# Editing a nanobody against the protease Prp

A phenylalanine on a β-strand is the landmark of this site, which spans several strands and a neighbouring helix. The target is the ribosomal processing cysteine protease Prp from Mesoaciditogaceae, and the binder is a 123-residue nanobody. All structures and binding outcomes here are computed, and none is measured.

Target sequence: MTRCDFFLESGEYIGFKISGHVGLGVKGKDLVCASVSALSQSTLIGLNEVLKMDIDYKIEDGMIECHLKESNECAQKIVSTLHRTLDQLSKQYPKNVSVFGTEVKR

Starting nanobody: QVQLQESGGGLVQAGSSLRLACAATGSIRSFRSLGWYRQAPGKQRGMVAIINSNDGTIYADSVKGRFTISRDNAKNTVYLQMNSLKPEDTATYYCHALRHRLPPRPGAFDVYWGQGTQVTVSS

A model of the two together, with the target as the first chain:
């Protein structure tokens, strides 16, 4: 089961965390795991390398985590694209992918 | 226009149970996320439990195994069953909902909060 958490502050994305056995230790058997891993990493590239944003992120075995230090419209669209795509996967593969939105207060 | 109304709070002894309810004035099927948050005096508001549109659930570590979130779409109501209550569970409990905002801002959410219901657990 891959768990996808999107963190929100007043309805805007401030980060996300993708965890579970997704493309990080599973050999070639699960296209869903590979898809989640590729989508997650593409999102990090979009934020960090394309938008040149200063983001905090971690990539560990079975986990990818990202925290946005600032809000901008392009970043919101990139994270929203990830969120909506993973939501579609969760509807097609509800036993493999689970997606949550969590409001965070500071 | 959606409104959320919590009920079921009160003063109870440690070890007791309570069931909170959150009634919505619109269909809860339209919400992407429904959940319960709590805030103790002097603390920040924190997540307690979330239920997604696929009935997947997550819980704060401090309540796992004791609290259960559920929903009844026909009654437009979200529940929090709280068992084995501890004094540390004392807080104002808030119902929370997220709904996708209509265009032109795809990806953003409309955020809804209830007014809160007090839960006090005495030793």
């Amino acid at each position: 089961m891959t768990r996808c958490d999107f963190f929100l502050e007043s309805g805007e994305y401030i980060g996300f965390k993708i965890s579970g056995h997704v493309g990080l230790g599973v050999k070639g058997k699960d296209l869903v795991c590979a898809s989640v891993s590729a989508l997650s990493q593409s999102t990090l590239i979009g934020l960090n390398e394309v938008l040149k944003m200063d983001i905090d992120y971690k990539i560990e075995d079975g986990m990818i985590e990202c925290h946005l230090k600032e809000s901008n419209e392009c970043a919101q669209k990139i994270v929203s694209t990830l969120h909506r795509t993973l939501d579609q996967l969760s509807k097609q593969y509800p036993k493999n992918v689970s997606v949550f939105g969590t409001e965070v207060k500071r | 226009q959606v409104q959320l109304q919590e009920s079921g709070g009160g003063l109870v002894q440690a070890g007791s149970s309570l069931r909170l309810a959150c009634a919505a004035t619109g269909s809860i099927r339209s919400f992407r996320s429904l959940g319960w948050y709590r805030q103790a005096p002097g603390k920040q508001r924190g997540m307690v439990a979330i239920i997604n549109s696929n009935d997947g659930t997550i819980y704060a570590d401090s309540v796992k195994g004791r609290f259960t979130i559920s929903r009844d779409n026909a009654k437009n109501t979200v529940y929090l069953q709280m068992n084995s209550l501890k004094p540390e569970d004392t807080a104002t409990y808030y119902c929370h909902a997220l709904r996708h905002r209509l265009p032109p801002r795809p990806g953003a959410f409309d955020v809804y909060w209830g007014q809160g219901t007090q839960v006090t657990v005495s030793s």

Numbering runs sequentially along each chain, without an antibody scheme. Each trial makes one edit to the nanobody and compares the result with the reference, meaning the best design so far.

## Trial 1

Problem: What does the CDR3 edit H96->R do to the interaction with the target?

Solution: It is predicted to loosen the interaction greatly. H96 packs against target E103, whereas the arginine variant has no reliable pose. A positive charge near glutamate looks attractive, but the longer side chain may not fit. The starting design remains the reference.

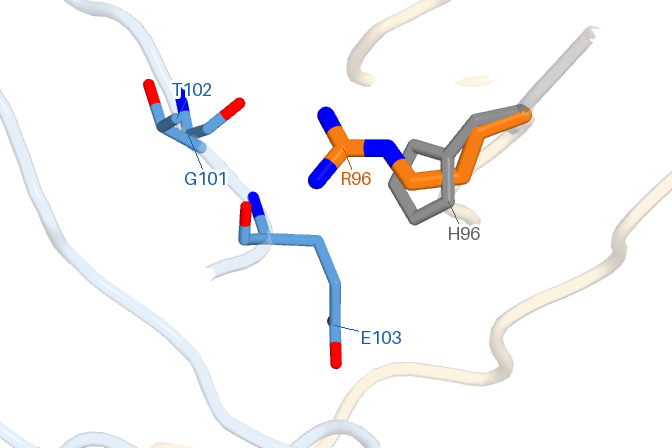
H96->R beside target G101, T102 and E103, with the old side chain gray, the new one orange and target residues blue. Here and below, any dashes link polar atoms that lie close in one sampled model; the description keeps to bonds found in a majority of the models.

## Trial 2

Problem: Is G56->L, in CDR2, affinity-enhancing, affinity-reducing or affinity-neutral?

Solution: Affinity-reducing, by prediction. G56 only grazes target F100, while leucine packs against both S98 and F100. Added contact is not enough, perhaps because the loop needs glycine's backbone freedom. The edit is dropped.

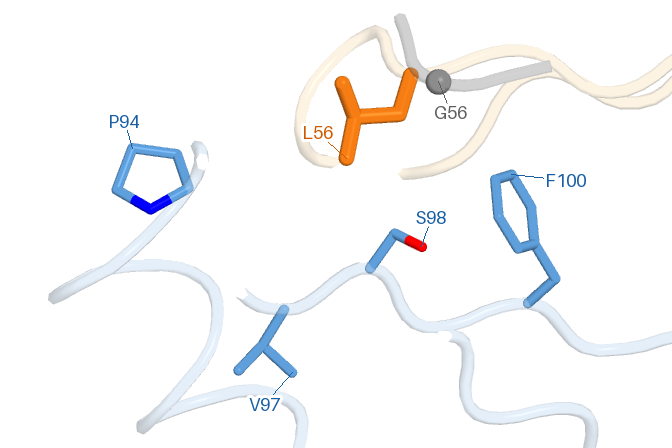
G56->L with target P94, V97, S98 and F100.

## Trial 3

Problem: Is the nanobody a worse binder than the reference after L98->E in CDR3?

Solution: Yes, it is predicted to bind far worse. L98 rests on target L8 and G101, and with glutamate no dependable pose emerges. Burying a charge against this nonpolar patch is probably costly. Leucine stays.

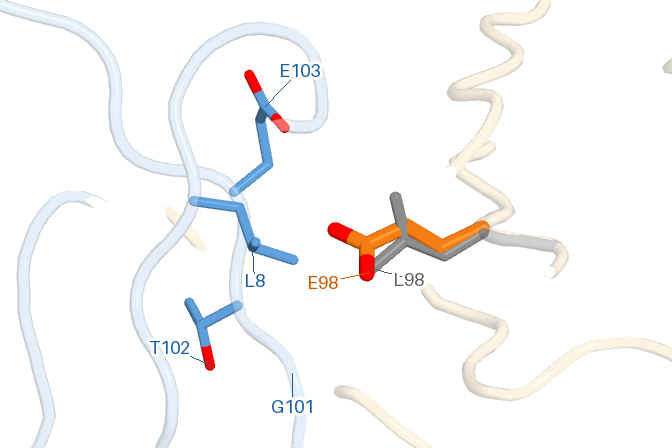
L98->E with target L8, G101, T102 and E103.

## Trial 4

Problem: True or false: the CDR2 variant T57->F would outperform the reference in binding.

Solution: False, it is expected to underperform by a wide margin. T57 just brushes target F100, and the variant cannot be placed with confidence, so no aromatic pairing can be claimed. So light a contact does not explain the loss. The edit is set aside.

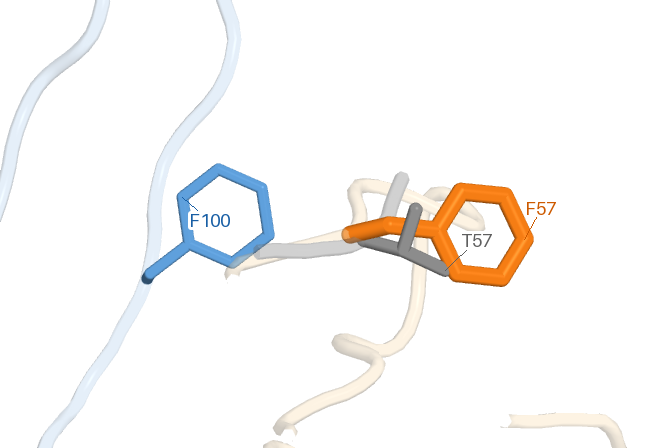
T57->F near target F100.

## Trial 5

Problem: A colleague thinks R105->L, in CDR3, binds more poorly than the reference. Is that so?

Solution: Yes, predicted binding is much poorer. R105 makes only glancing contact with target E12, yet the leucine variant lacks a trustworthy pose. Arginine may supply longer-range attraction to that glutamate, or simply suit a solvent-exposed spot. It stays.

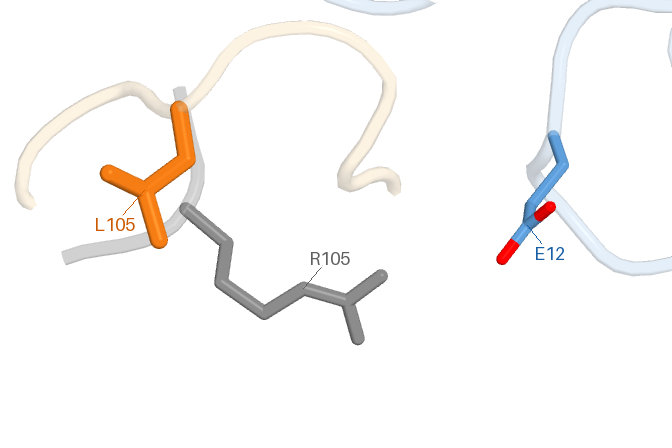
R105->L near target E12.

## Trial 6

Problem: How does I50->V, in CDR2, affect the interaction?

Solution: It tightens the modelled interaction. Valine, one carbon smaller, packs on target T102 as isoleucine does. Elsewhere, binder Q44 gains contact with target K105, and binder M47 leaves T102. The smaller side chain may let the surfaces settle together more comfortably. This variant becomes the reference.

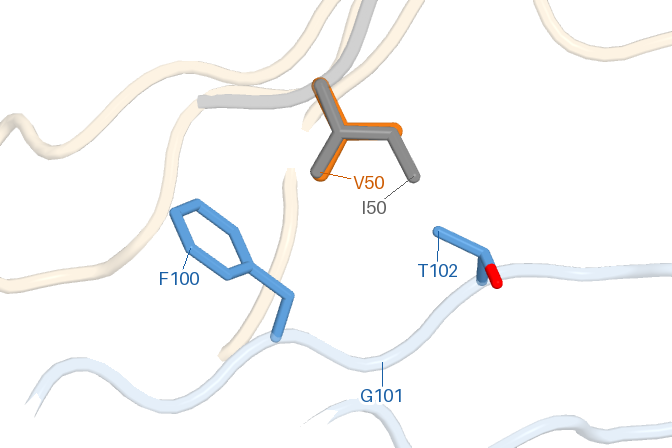
I50->V with target F100, G101 and T102.

## Trial 7

Problem: Does N52->K, in CDR2, count as affinity-enhancing, affinity-reducing or affinity-neutral?

Solution: Strongly affinity-reducing, as computed. N52 hydrogen-bonds to the backbone of target V99 and packs against F100. With lysine, the pose becomes uncertain. A long, charged side chain probably cannot reproduce the amide's close fit to the strand. Asparagine stays.

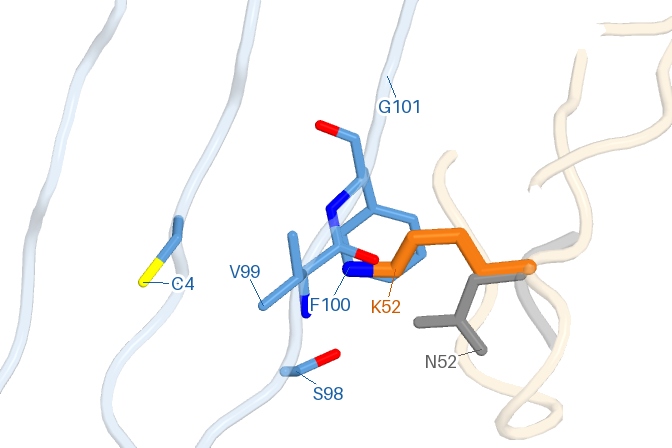
N52->K with target S98, V99, F100 and G101.

## Trial 8

Problem: Does P106->A, in CDR3, make a worse binder than the reference?

Solution: No, predicted binding is about the same. Neither proline nor alanine keeps steady contact with the target. Binder Q44 loses its contact with target K105, apparently at little cost. The reference is unchanged.

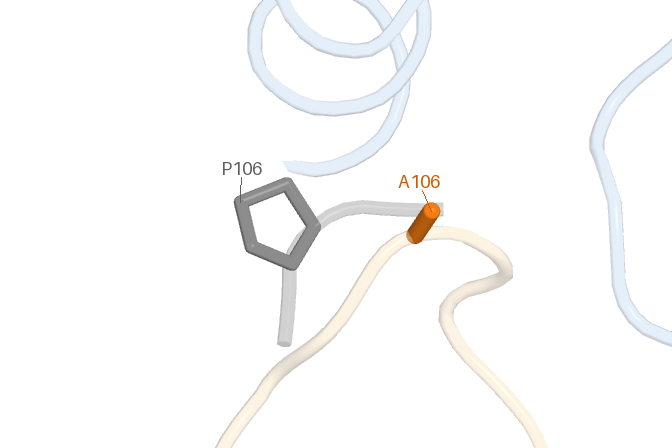
P106->A, with no target residue close enough to be drawn.

## Trial 9

Problem: True or false: I58->D, in CDR2, would bind the target better than the reference does.

Solution: False, it is predicted to fall far short. I58 packs against target R3 and F100, and the aspartate variant finds no convincing pose. Aspartate could in principle pair with arginine, but the hydrocarbon surface against the phenyl ring seems to matter more. Isoleucine stays.

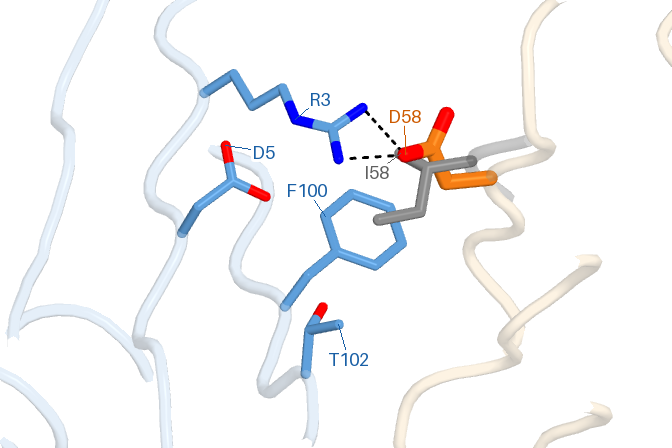
I58->D with target R3, D5, F100 and T102.

## Trial 10

Problem: Your colleague expects V111->H, in CDR3, to weaken binding. Do the predictions agree?

Solution: Yes, modelled binding is far weaker. V111 sits against target S10, while histidine leaves the docking unresolved. The larger, more polar ring may crowd a spot that suits compact valine. The edit is discarded.

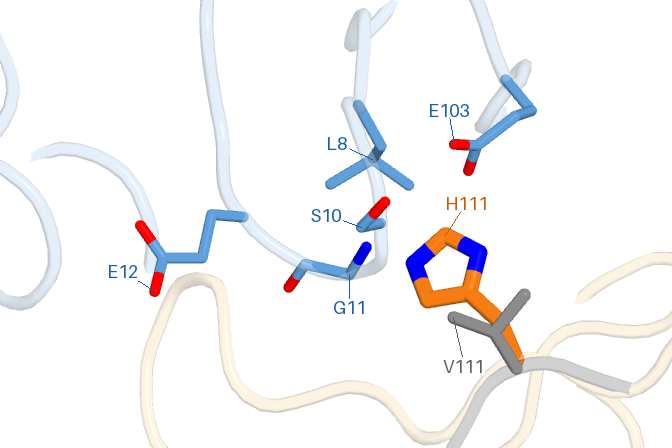
V111->H with target L8, S10, G11 and E12.

## Trial 11

Problem: What happens to the interaction with G107->S in CDR3?

Solution: It is predicted to loosen sharply. G107 lightly touches target G11 and E12, and the serine variant has no well-defined pose. Even a small side chain might obstruct this approach or disfavor a bend that glycine allows. Glycine stays.

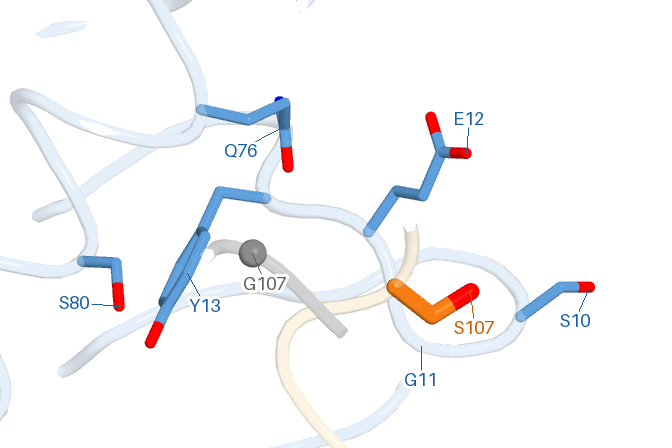
G107->S with target S10, G11, E12 and Y13.

## Trial 12

Problem: Classify V50->N, in CDR2: affinity-enhancing, affinity-reducing or affinity-neutral?

Solution: Affinity-reducing, in the prediction. Asparagine keeps valine's packing on target T102 and adds a hydrogen bond to the G101 backbone. However, binder L98 loses contact with target L8, and binder F109 loses its backbone hydrogen bond to target G11. The new bond may not repay those losses and the cost of shedding water from an amide. Valine stays.

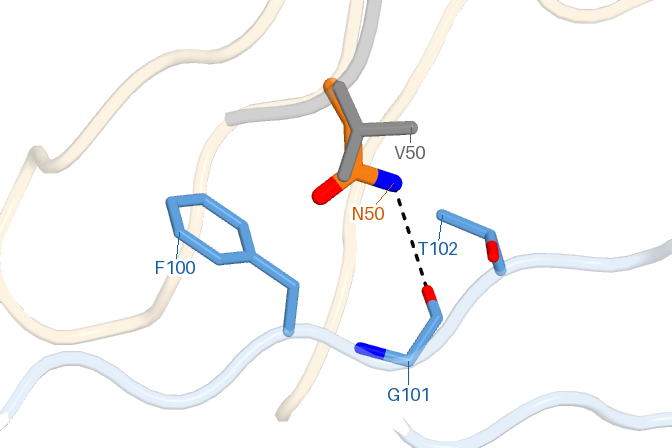
V50->N with target F100, G101 and T102.

## Trial 13

Problem: Is the nanobody a worse binder than the reference after N52->L in CDR2?

Solution: Yes, its predicted binding is far worse. Leucine is close to asparagine in size but cannot make the side-chain hydrogen bond to the backbone of target V99, and no reliable pose results. Together with the lysine trial, this suggests a need for a short polar group. Asparagine stays.

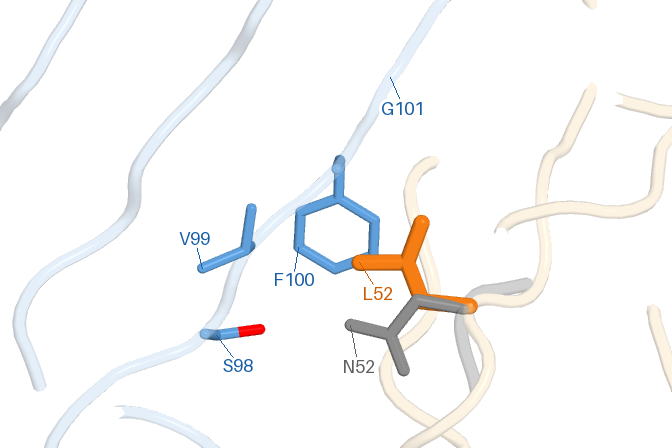
N52->L with target S98, V99, F100 and G101.

## Trial 14

Problem: True or false: the CDR1 variant R32->Q would outperform the reference.

Solution: True, it is predicted to bind better. R32 packs on target D87 and forms a salt bridge with it, while glutamine scarcely reaches it. Binder S33 now packs on target G101, binder M47 on T102, and binder H100 on H83. Binder Q44 loses target K105, and binder F109 loses its backbone bond to G11.

Exposed salt bridges often contribute little, and removing the arginine may let neighbouring residues seat better. This variant becomes the reference.

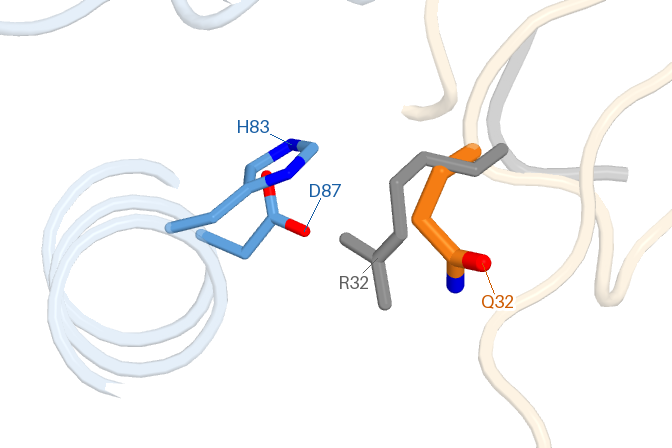
R32->Q with target H83 and D87.

## Trial 15

Problem: A colleague suspects that V50->F, in CDR2, binds more poorly than the reference. What is your opinion?

Solution: The prediction backs your colleague, by a large margin. In this reference, V50 only skims target F100, G101 and T102, yet phenylalanine yields no credible pose. With valine ahead of isoleucine and asparagine too, the position appears to favor a small nonpolar side chain. Valine stays.

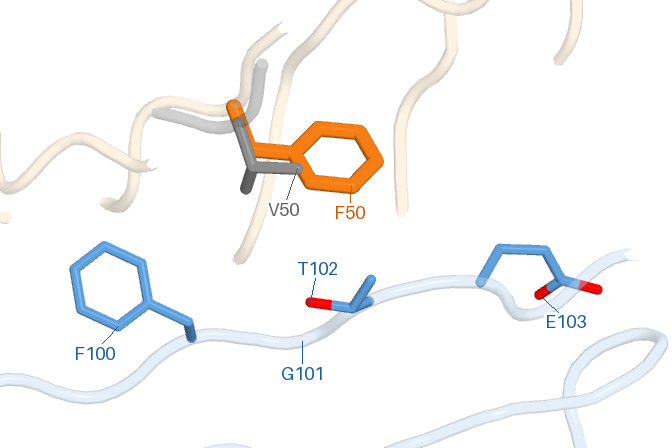
V50->F with target F100, G101, T102 and E103.

## Trial 16

Problem: What does T57->I, in CDR2, do to the interaction?

Solution: It loosens the computed interaction. Both residues make only faint contact with target F100. Binder V50 gains packing on target T102, but binder S33 and M47 lose theirs on G101 and T102, respectively. Isoleucine and phenylalanine both lack threonine's hydroxyl and add bulk, either of which might disturb CDR2. Threonine stays.

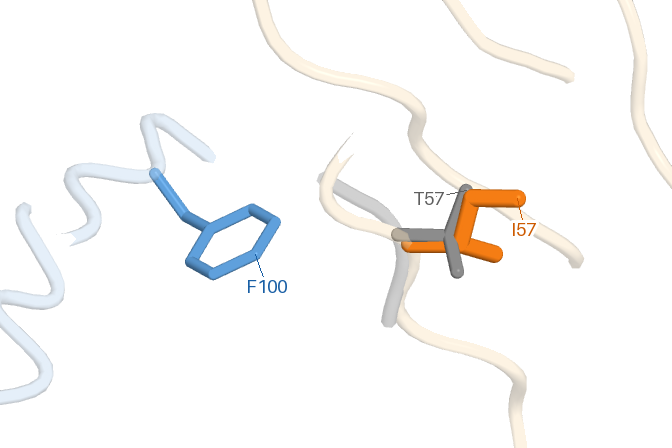
T57->I near target F100.

## Trial 17

Problem: Is L102->A, in CDR3, affinity-enhancing, affinity-reducing or affinity-neutral?

Solution: About affinity-neutral, by prediction. Neither side chain has a lasting contact with the target, so trimming the leucine probably removes little that matters. The reference keeps L102.

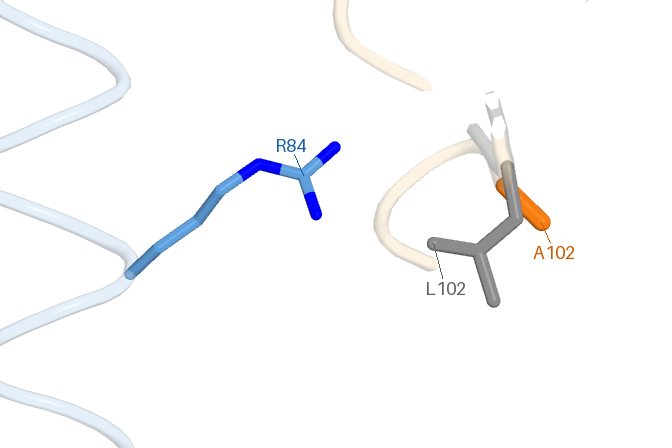
L102->A near target R84.

## Trial 18

Problem: Does L98->S, in CDR3, leave the nanobody a worse binder than the reference?

Solution: Yes, it is expected to bind much worse. Serine is too short to replace leucine's packing on target L8 and G101, and the variant has no settled pose. Since uncharged serine fares badly just as glutamate does, lost hydrophobic bulk is a likely common cause. Leucine stays.

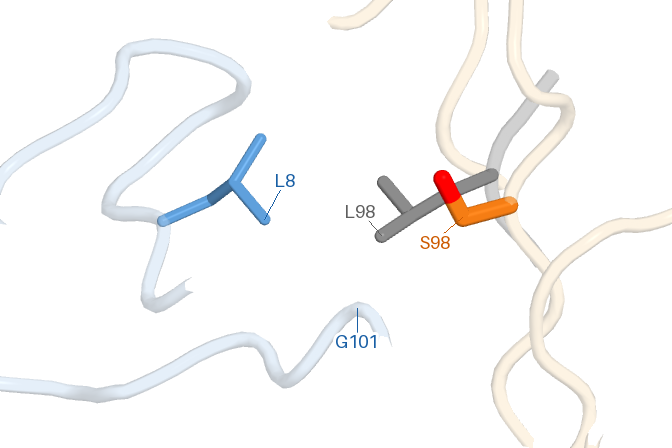
L98->S with target L8 and G101.

## Trial 19

Problem: True or false: H100->F, in the binder's CDR3, would outperform the reference.

Solution: True, it is predicted to bind more strongly. Binder H100 packs on target H83 and R84 and hydrogen-bonds to D87. Phenylalanine gives up that bond and packs against H83, R84 and D87, while binder S33 loses its packing on target G101. A larger, nonpolar ring plausibly covers this helix face better. The edit is kept.

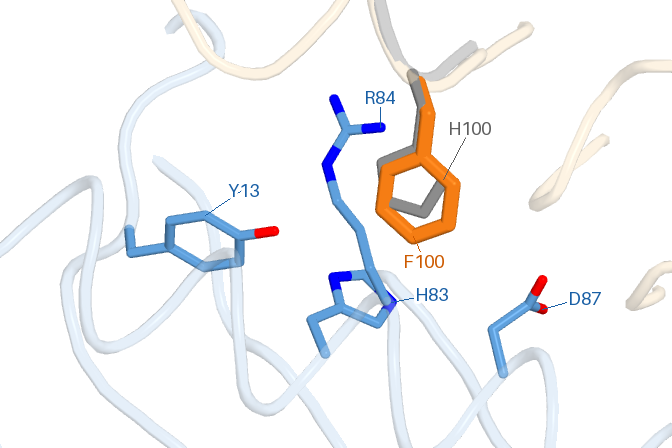
Binder H100->F with target Y13, H83, R84 and D87.

## The resulting design

The best design carries I50->V, R32->Q and H100->F. It is predicted to bind far better than the starting nanobody, and its interface is modelled with confidence.

Final sequence: QVQLQESGGGLVQAGSSLRLACAATGSIRSFQSLGWYRQAPGKQRGMVAVINSNDGTIYADSVKGRFTISRDNAKNTVYLQMNSLKPEDTATYYCHALRFRLPPRPGAFDVYWGQGTQVTVSS

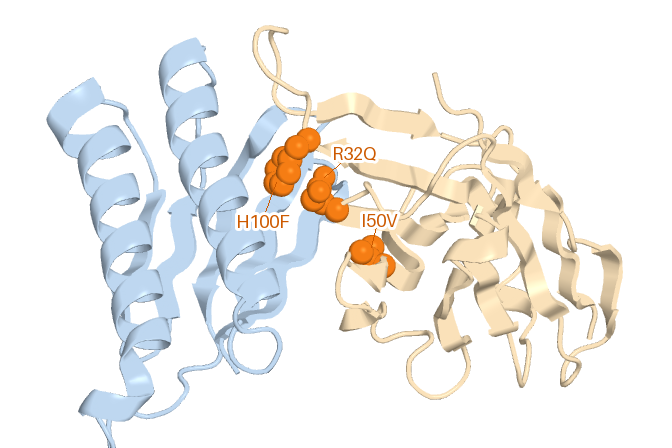
The whole final complex, with the target pale blue, the binder pale orange and the side chains changed by I50->V, R32->Q and H100->F as orange spheres.

## What this target wants from a binder

The predictions favor a binder that hydrogen-bonds along the target's strand from S98 to E103. Binder N52 bonds to S98 and the V99 backbone, binder S33 to the G101 backbone, and binder Y37 to the E103 backbone. Framework residues add packing, with binder M47 on target T102, Y37 and W113 on E103, and Q44 on K105. Of these binder positions, only 52 is tested, and it prefers its short amide.

Nonpolar side chains are favored around that strand: binder I58 on target R3 and F100, binder L98 on target L8, and compact valines at binder positions 50 and 111. Binder F109, also untested, spans target L8, G11, Y13 and H83.

On the helix, the predictions favor phenylalanine at binder position 100, lying against target H83, R84 and D87, and glutamine over arginine at position 32. The backbones of binder R101 and A108 bond to target R84, and binder N54 bonds to target S90.

The changes to avoid, by these predictions, are polar or charged replacements at binder positions 58 and 98, added bulk at 50, 57, 96 and 111, and the loss of G56, G107 or R105, however light their contacts. Positions 102 and 106 tolerate alanine. An extra hydrogen bond or salt bridge does not by itself improve predicted binding here, so judge each edit by how the whole interface responds.